Recognizing a mixed acidic and nonpolar surface on a YecA family protein

A surface that mixes carboxylates with methionines and leucines poses an awkward problem: a partner must cover the nonpolar side chains without stranding their charged neighbors away from water. The target here, a YecA family protein from Gammaproteobacteria, offers such a site to a helical minibinder of 69 residues. All structures and binding changes described are a computational model's predictions, and none comes from experiment.

Target sequence: MVSRPDYISLTESLARADADLVASESHGALCGMICVAGKVELSRWLEQIFEDFDVNNMLIKEAAQLLVGLYNDTQLQLDDLVGDFQLLLPDDEDSLAQRAEALAVWCQGFTYGLAAGGLKKDHPLPEDSAELIRDMVEIARAGHDLVEDTDADEDAYMQLYEYVRMGVLLIREELRPADASTAQTLQ

Starting binder: DEELDELAAQFSSRRELLKFEMAVRAAVAEYAAEANRSGEGISRDEVYAMLDGVGEIIAQLYRRMLARQ

Predicted structure:
Amino acid sequence: MVSRPDYISLTESLARADADLVASESHGALCGMICVAGKVELSRWLEQIFEDFDVNNMLIKEAAQLLVGLYNDTQLQLDDLVGDFQLLLPDDEDSLAQRAEALAVWCQGFTYGLAAGGLKKDHPLPEDSAELIRDMVEIARAGHDLVEDTDADEDAYMQLYEYVRMGVLLIREELRPADASTAQTLQ
Amino acid sequence: DEELDELAAQFSSRRELLKFEMAVRAAVAEYAAEANRSGEGISRDEVYAMLDGVGEIIAQLYRRMLARQ
Repeated sequence: MVSRPDYISLTESLARADADLVASESHGALCGMICVAGKVELSRWLEQIFEDFDVNNMLIKEAAQLLVGLYNDTQLQLDDLVGDFQLLLPDDEDSLAQRAEALAVWCQGFTYGLAAGGLKKDHPLPEDSAELIRDMVEIARAGHDLVEDTDADEDAYMQLYEYVRMGVLLIREELRPADASTAQTLQ
Repeated sequence: DEELDELAAQFSSRRELLKFEMAVRAAVAEYAAEANRSGEGISRDEVYAMLDGVGEIIAQLYRRMLARQ
């Protein structure tokens, strides 16, 4: 059974473990790595999150247990041709500023993950993917300044969220070879 | 359902279907934003229900595309 950790639990666990990436950033990075490499080894992703992975550190072990759940869920969601892929972000009950900042951090992680998964800066990209990635970079740079806390800005956040979410799926589809399901694994 | 089969026939690849889905979801979000700016309002729950409906239709279209190969 694949089980995704809740955002708060993972965020707190990563903070206690002094991780290099926060929860939304870690999920973005995994998604970016998967888009480029197809199948990503768990250890390769964990190395991005923990610079000094100490197998005897109980706080790191606890965070890793939650990360395994996120890893398995995310791989399934991106491999499922009709799946319900979702970003790991704060709940709708959290402030708009917090959600917007988390989305920006998620996009920062995603672009980092593309590079970590093997995408070169000068690599030619399909036109749609290049535009999506450029826009995700701009989202990451803007941070919580993307929105103000109003009903009109709730709609703007929803538009950005859906754009990023669907963008990941399109990038995944455009970057995979015809036989990508078995072609390459980031080891 | 005959209407879904006809619609599914318009897509030759998953890429085309994903672009269609993106366009529809963007249109729903823009509709919601315009309704809220004009003061007529649409609840967030209603928008999420519309988006869920889009997802269900797209999934059915994709399954029909796969069945045709």

The binder's second helix runs along the target from D155 to E174, while its third helix reaches target M158, L81 and V82. Each mutant is made from, and compared with, the current lead, initially the starting binder.

With S13T+N36R, predicted binding is stronger. Binder N36, on the second helix, hydrogen bonds to target D155; arginine lies against the same aspartate and forms a salt bridge. Loop position 13 has no lasting target contact as either serine or threonine. The new ion pair is the likelier cause, although the replacements are not tested separately. This mutant becomes the current lead.

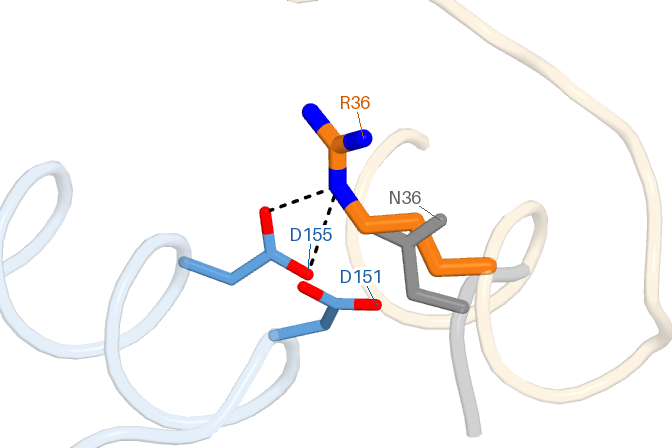
N36R with target D151 and D155; in the close-ups, the old side chain is gray, the new one orange and target residues blue. The close-ups each come from a single predicted structure, whose polar contacts are dashed; only those that persist from model to model count as bonds in the text.

R15E makes predicted affinity fall sharply. Near the start of the second helix, binder R15 forms salt bridges with target D128 and E174. Glutamate still touches E174 but places a negative charge beside both carboxylates, presumably turning attraction into repulsion.

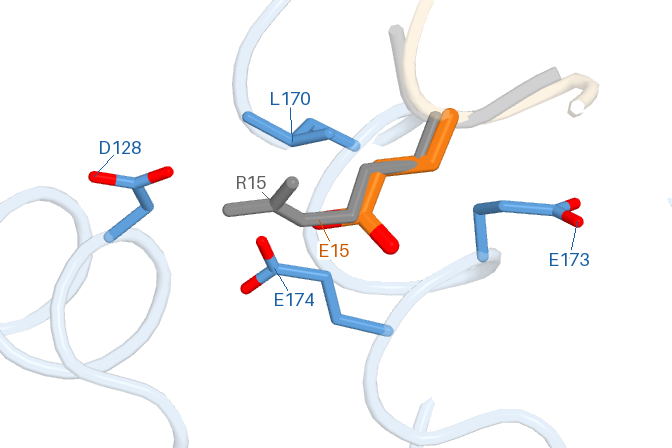
R15E with target D128, L170, E173 and E174.

E21D is computed to be highly unfavorable. Binder residue 21, on the second helix, rests against target M166 before and after, and binder Y62 even gains contact with target V82. The charge is unchanged and the side chain only one methylene shorter, so reach may matter, but the contacts do not explain so large a loss.

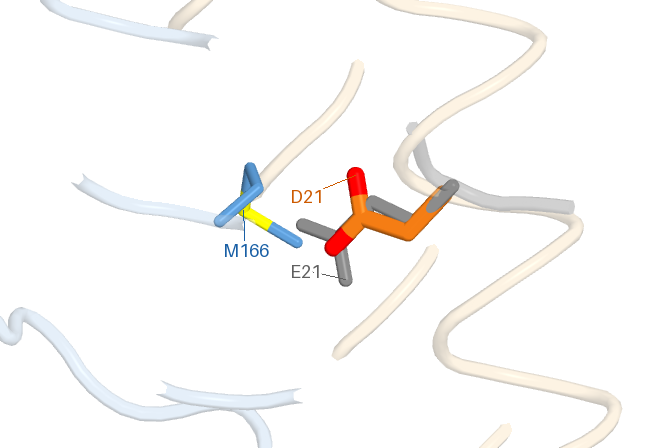
E21D with target M166.

For L66F, predicted binding is weaker. Neither leucine nor phenylalanine at this position, late in the third helix, touches the target consistently. Any effect of the bulkier ring may be indirect, perhaps through the binder's own packing.

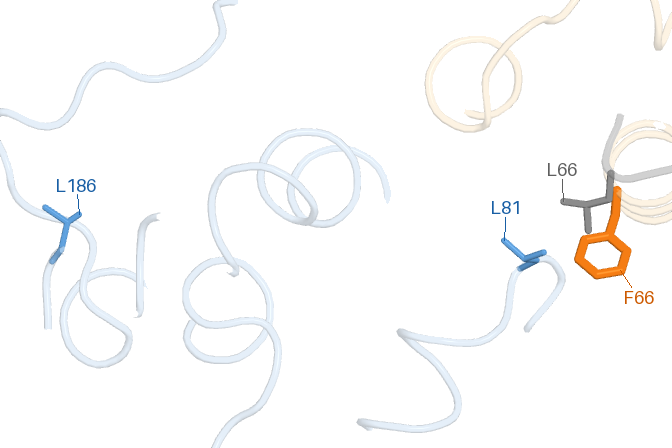
L66F with target L81 and L186.

M22F weakens predicted binding greatly. Binder M22, in the middle of the second helix, fits against target Y163, M166 and L170; with phenylalanine, the binder cannot be placed reliably. Both side chains are hydrophobic, which suggests a problem of shape: methionine can bend to follow a surface where a rigid ring cannot.

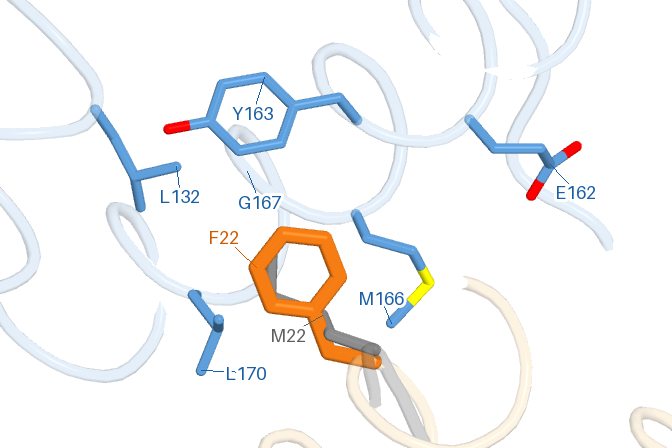
M22F with target L132, E162, Y163, M166, G167 and L170.

Predicted affinity falls with R14P+L66Q. In the current lead, binder R14 forms a salt bridge with target E173, though it also lies near the like charge of target R176. Proline gives up that pairing and touches target L81, while binder Y62 picks up target V82. Glutamine at 66, like leucine, makes no persistent contact. The lost ion pair may be responsible, but position 66 has already proved sensitive, and the effects cannot be separated.

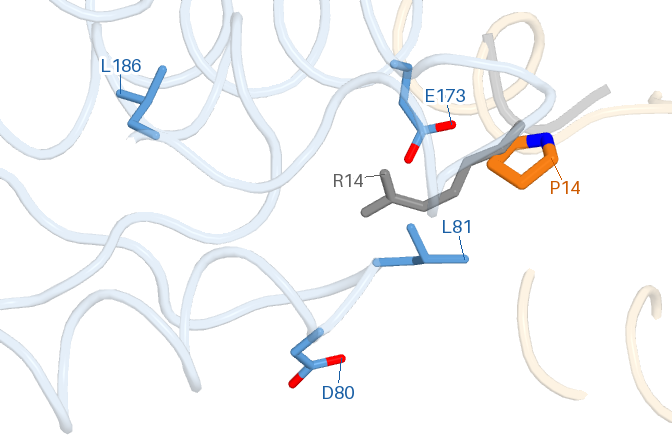
R14P with target D80, L81, E173 and L186.

The pair E21L+L66M is computed to be strongly unfavorable. Leucine might seem a natural partner for target M166, against which binder E21 lies, yet no dependable bound arrangement emerges. The large loss with E21D casts suspicion on position 21, without excluding a contribution from methionine at 66.

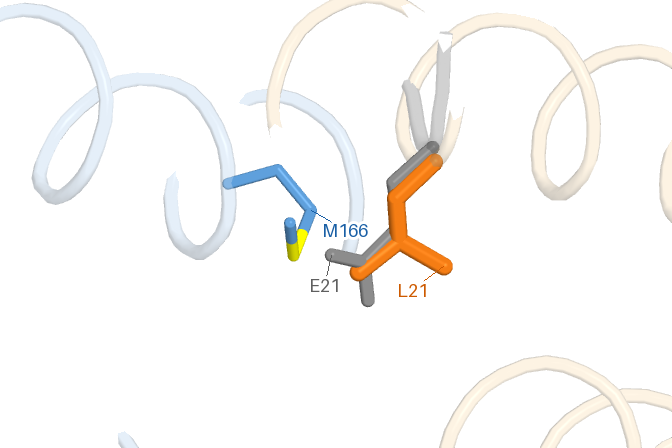
E21L with target M166.

R15H gives weaker predicted binding. Histidine touches target L170, E173 and E174 and hydrogen bonds to E174, but the arginine's salt bridges to D128 and E174 disappear. Binder M22 also loses target L170, while R14 is no longer close to target R176. The loss is smaller than with glutamate, an order consistent with charge: positive is best here, largely neutral is poorer and negative is poorest.

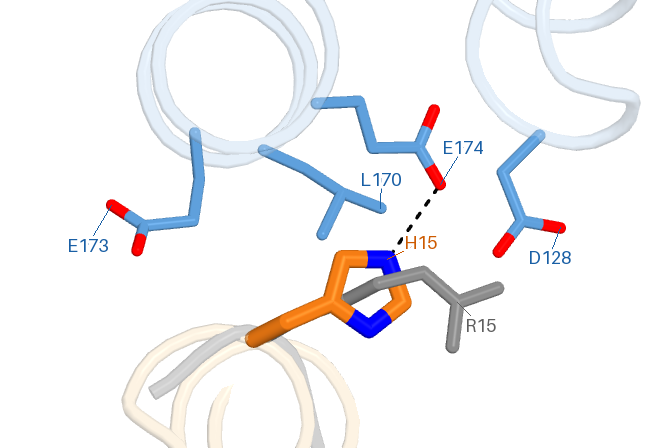
R15H with target D128, L170, E173 and E174.

When L51A is introduced, predicted affinity falls. Binder L51, on the third helix, only grazes target M158 and E162, and alanine has no regular contact. Losses also appear on the second helix, between binder L18 and target E173, binder M22 and target L170, and binder R25 and target M166. The leucine may therefore brace the helix that does most of the binding.

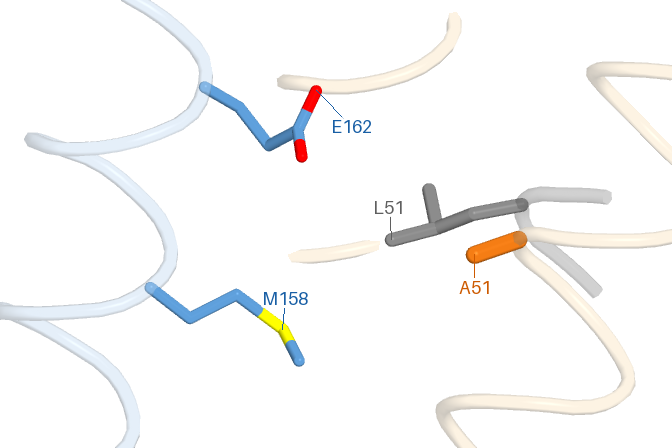
L51A with target M158 and E162.

A32L is computed to be favorable. Binder A32, on the second helix, just brushes target D155, and leucine has no sustained target contact at all. The interface offers no explanation, though better packing within the binder is possible. The replacement joins S13T+N36R in the current lead.

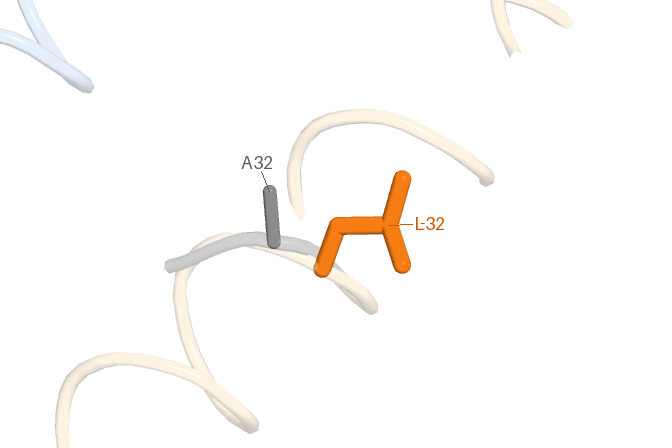
A32L, with no target residue close enough to be drawn.

With A29L, predicted affinity rises. Binder A29, about a helical turn from position 32, touches only target Q159, whereas leucine also reaches M158 and E162. It probably fills spare room, meeting the methionine and the nonpolar stems of the polar side chains. On the third helix, binder R44 gains contact with target D92, while approaching the like charge of target R99, and binder Y48 gains a hydrogen bond to D92. A29L is carried forward in the current lead.

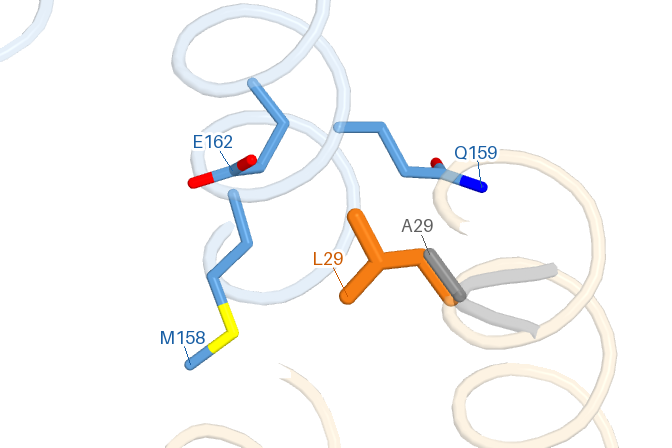
A29L with target M158, Q159 and E162.

Predicted binding is much weaker for L18F. Binder L18, on the second helix, nestles against target L169, L170 and E173. Phenylalanine retains L169 and E173 but loses L170. Added bulk seems to help where an alanine leaves space, as at 29, but not where a leucine already fits.

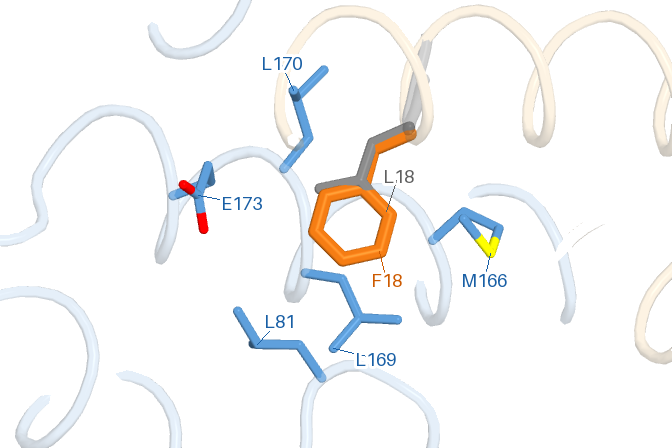
L18F with target L81, M166, L169, L170 and E173.

Q69N leaves predicted affinity about the same. The binder's terminal glutamine lies against target L186, and the shorter asparagine loses that contact. Such a touch at a chain end seems to contribute little, and the current lead keeps Q69.

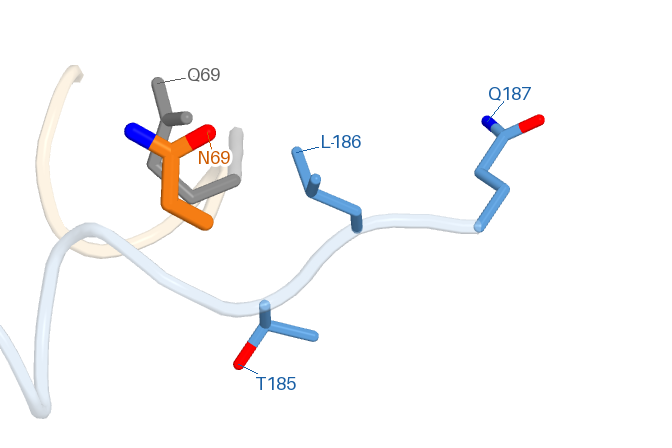
Q69N with target T185, L186 and Q187.

L18D+Y62F causes a steep fall in predicted affinity. The model finds no convincing complex, so new contacts cannot be assigned. Aspartate would bring a carboxylate against target L169 and L170 and beside E173, a plausible liability. Binder Y62, which leans on target L81 from the third helix, loses only its hydroxyl, but that replacement is not tested alone.

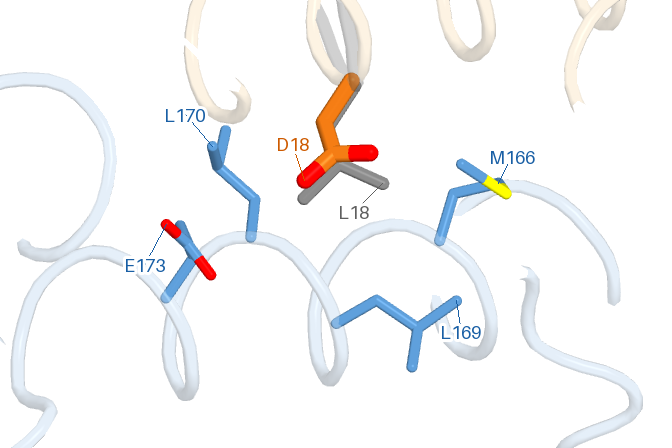
L18D, laid onto the earlier design's pose, with target M166, L169, L170 and E173.

For L29D+Y48F, predicted binding is far weaker. Again the binder's position is uncertain. Aspartate would replace the leucine covering target M158 and set a negative charge near target E162. Binder Y48 touches target M158 and D92, and phenylalanine lacks the hydroxyl that can hydrogen bond to that aspartate. Either replacement, or both, could account for the loss.

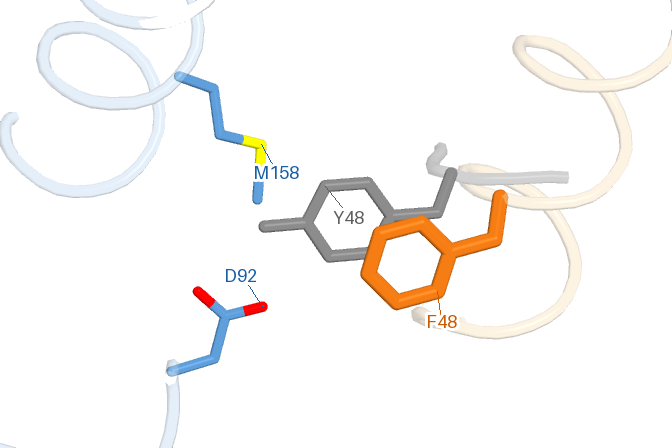
Y48F, laid onto the earlier design's pose, with target D92 and M158.

E21R is computed to be very unfavorable. In place of the contact between binder E21 and target M166, there is no trustworthy pose. Repulsion from nearby target R165 is conceivable, but would not explain the result with aspartate. Position 21 may need both the length and the charge of glutamate, although its visible contact does not show why.

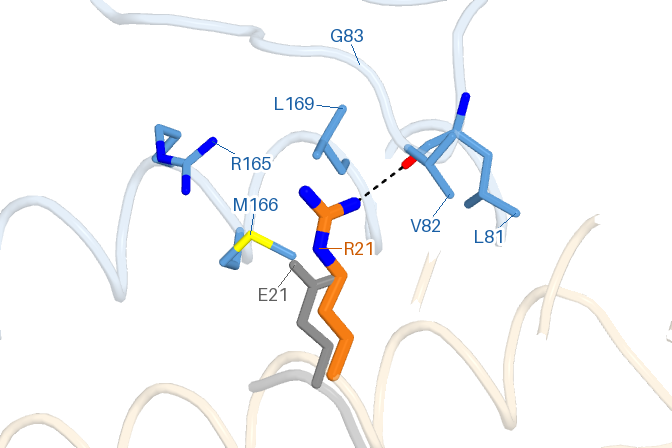
E21R with target L81, V82, G83, R165, M166 and L169.

Predicted binding is essentially unchanged by R44L. Binder R44 forms a salt bridge with target E154 and touches D92 and M158, but sits close to target R99. Leucine merely rests on E154, and binder Y48 loses its packing against D92. Relief from repulsion may offset the lost attraction. Arginine stays in the current lead.

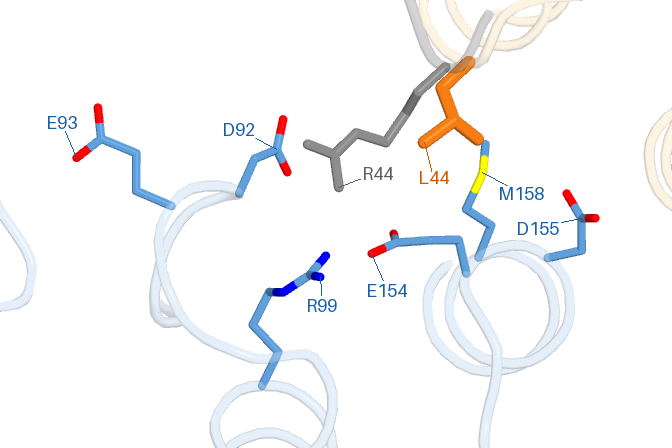
R44L with target D92, E93, R99, E154, D155 and M158.

Q69S has no clear effect on predicted affinity. Serine gives up the glutamine's contact with target L186 and only skims target Q187. As with asparagine, the binder's terminus appears tolerant, and the replacement is not retained.

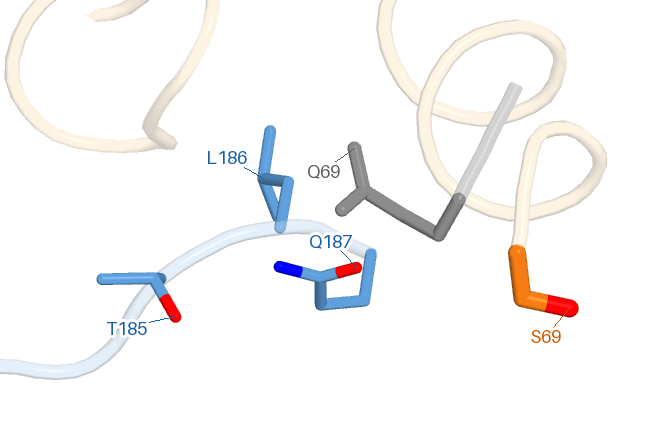
Q69S with target T185, L186 and Q187.

The best design overall carries S13T+A29L+A32L+N36R. Its predicted binding is much stronger than that of the starting binder, and its interface is modelled with confidence.

Final binder: DEELDELAAQFSTRRELLKFEMAVRAAVLEYLAEARRSGEGISRDEVYAMLDGVGEIIAQLYRRMLARQ

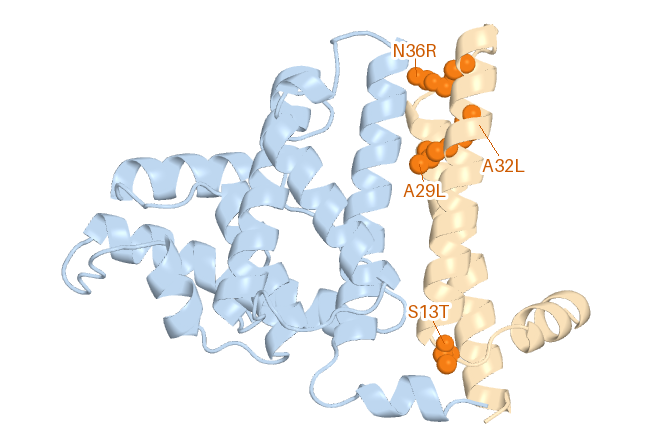
The final complex, with the target pale blue, the binder pale orange and side chains that differ from the start as orange spheres.

The predictions favor a binder that covers this target's nonpolar strip with aliphatic side chains and meets the flanking acids with positive charge. Binder L18 and M22 suit the patch formed by target Y163, M166, L169 and L170, and leucine at 29 extends coverage to target M158. Arginine at binder position 15 suits target D128 and E174, and arginine at 36 probably suits target D155. Binder K19 and R25 pair with target D128 and E162, though neither is varied. Glutamate at 21 and leucine at 32, 51 and 66 are preferred despite modest or absent direct contact, whereas positions 44 and 69 tolerate the replacements tried.

The same predictions argue against aromatic rings at binder positions 18 and 22, loss of positive charge at 15, departures from glutamate at 21 and trimming of 51. With less certainty, because the evidence comes from paired replacements, they also discourage proline at 14 and aspartate at 18 or 29.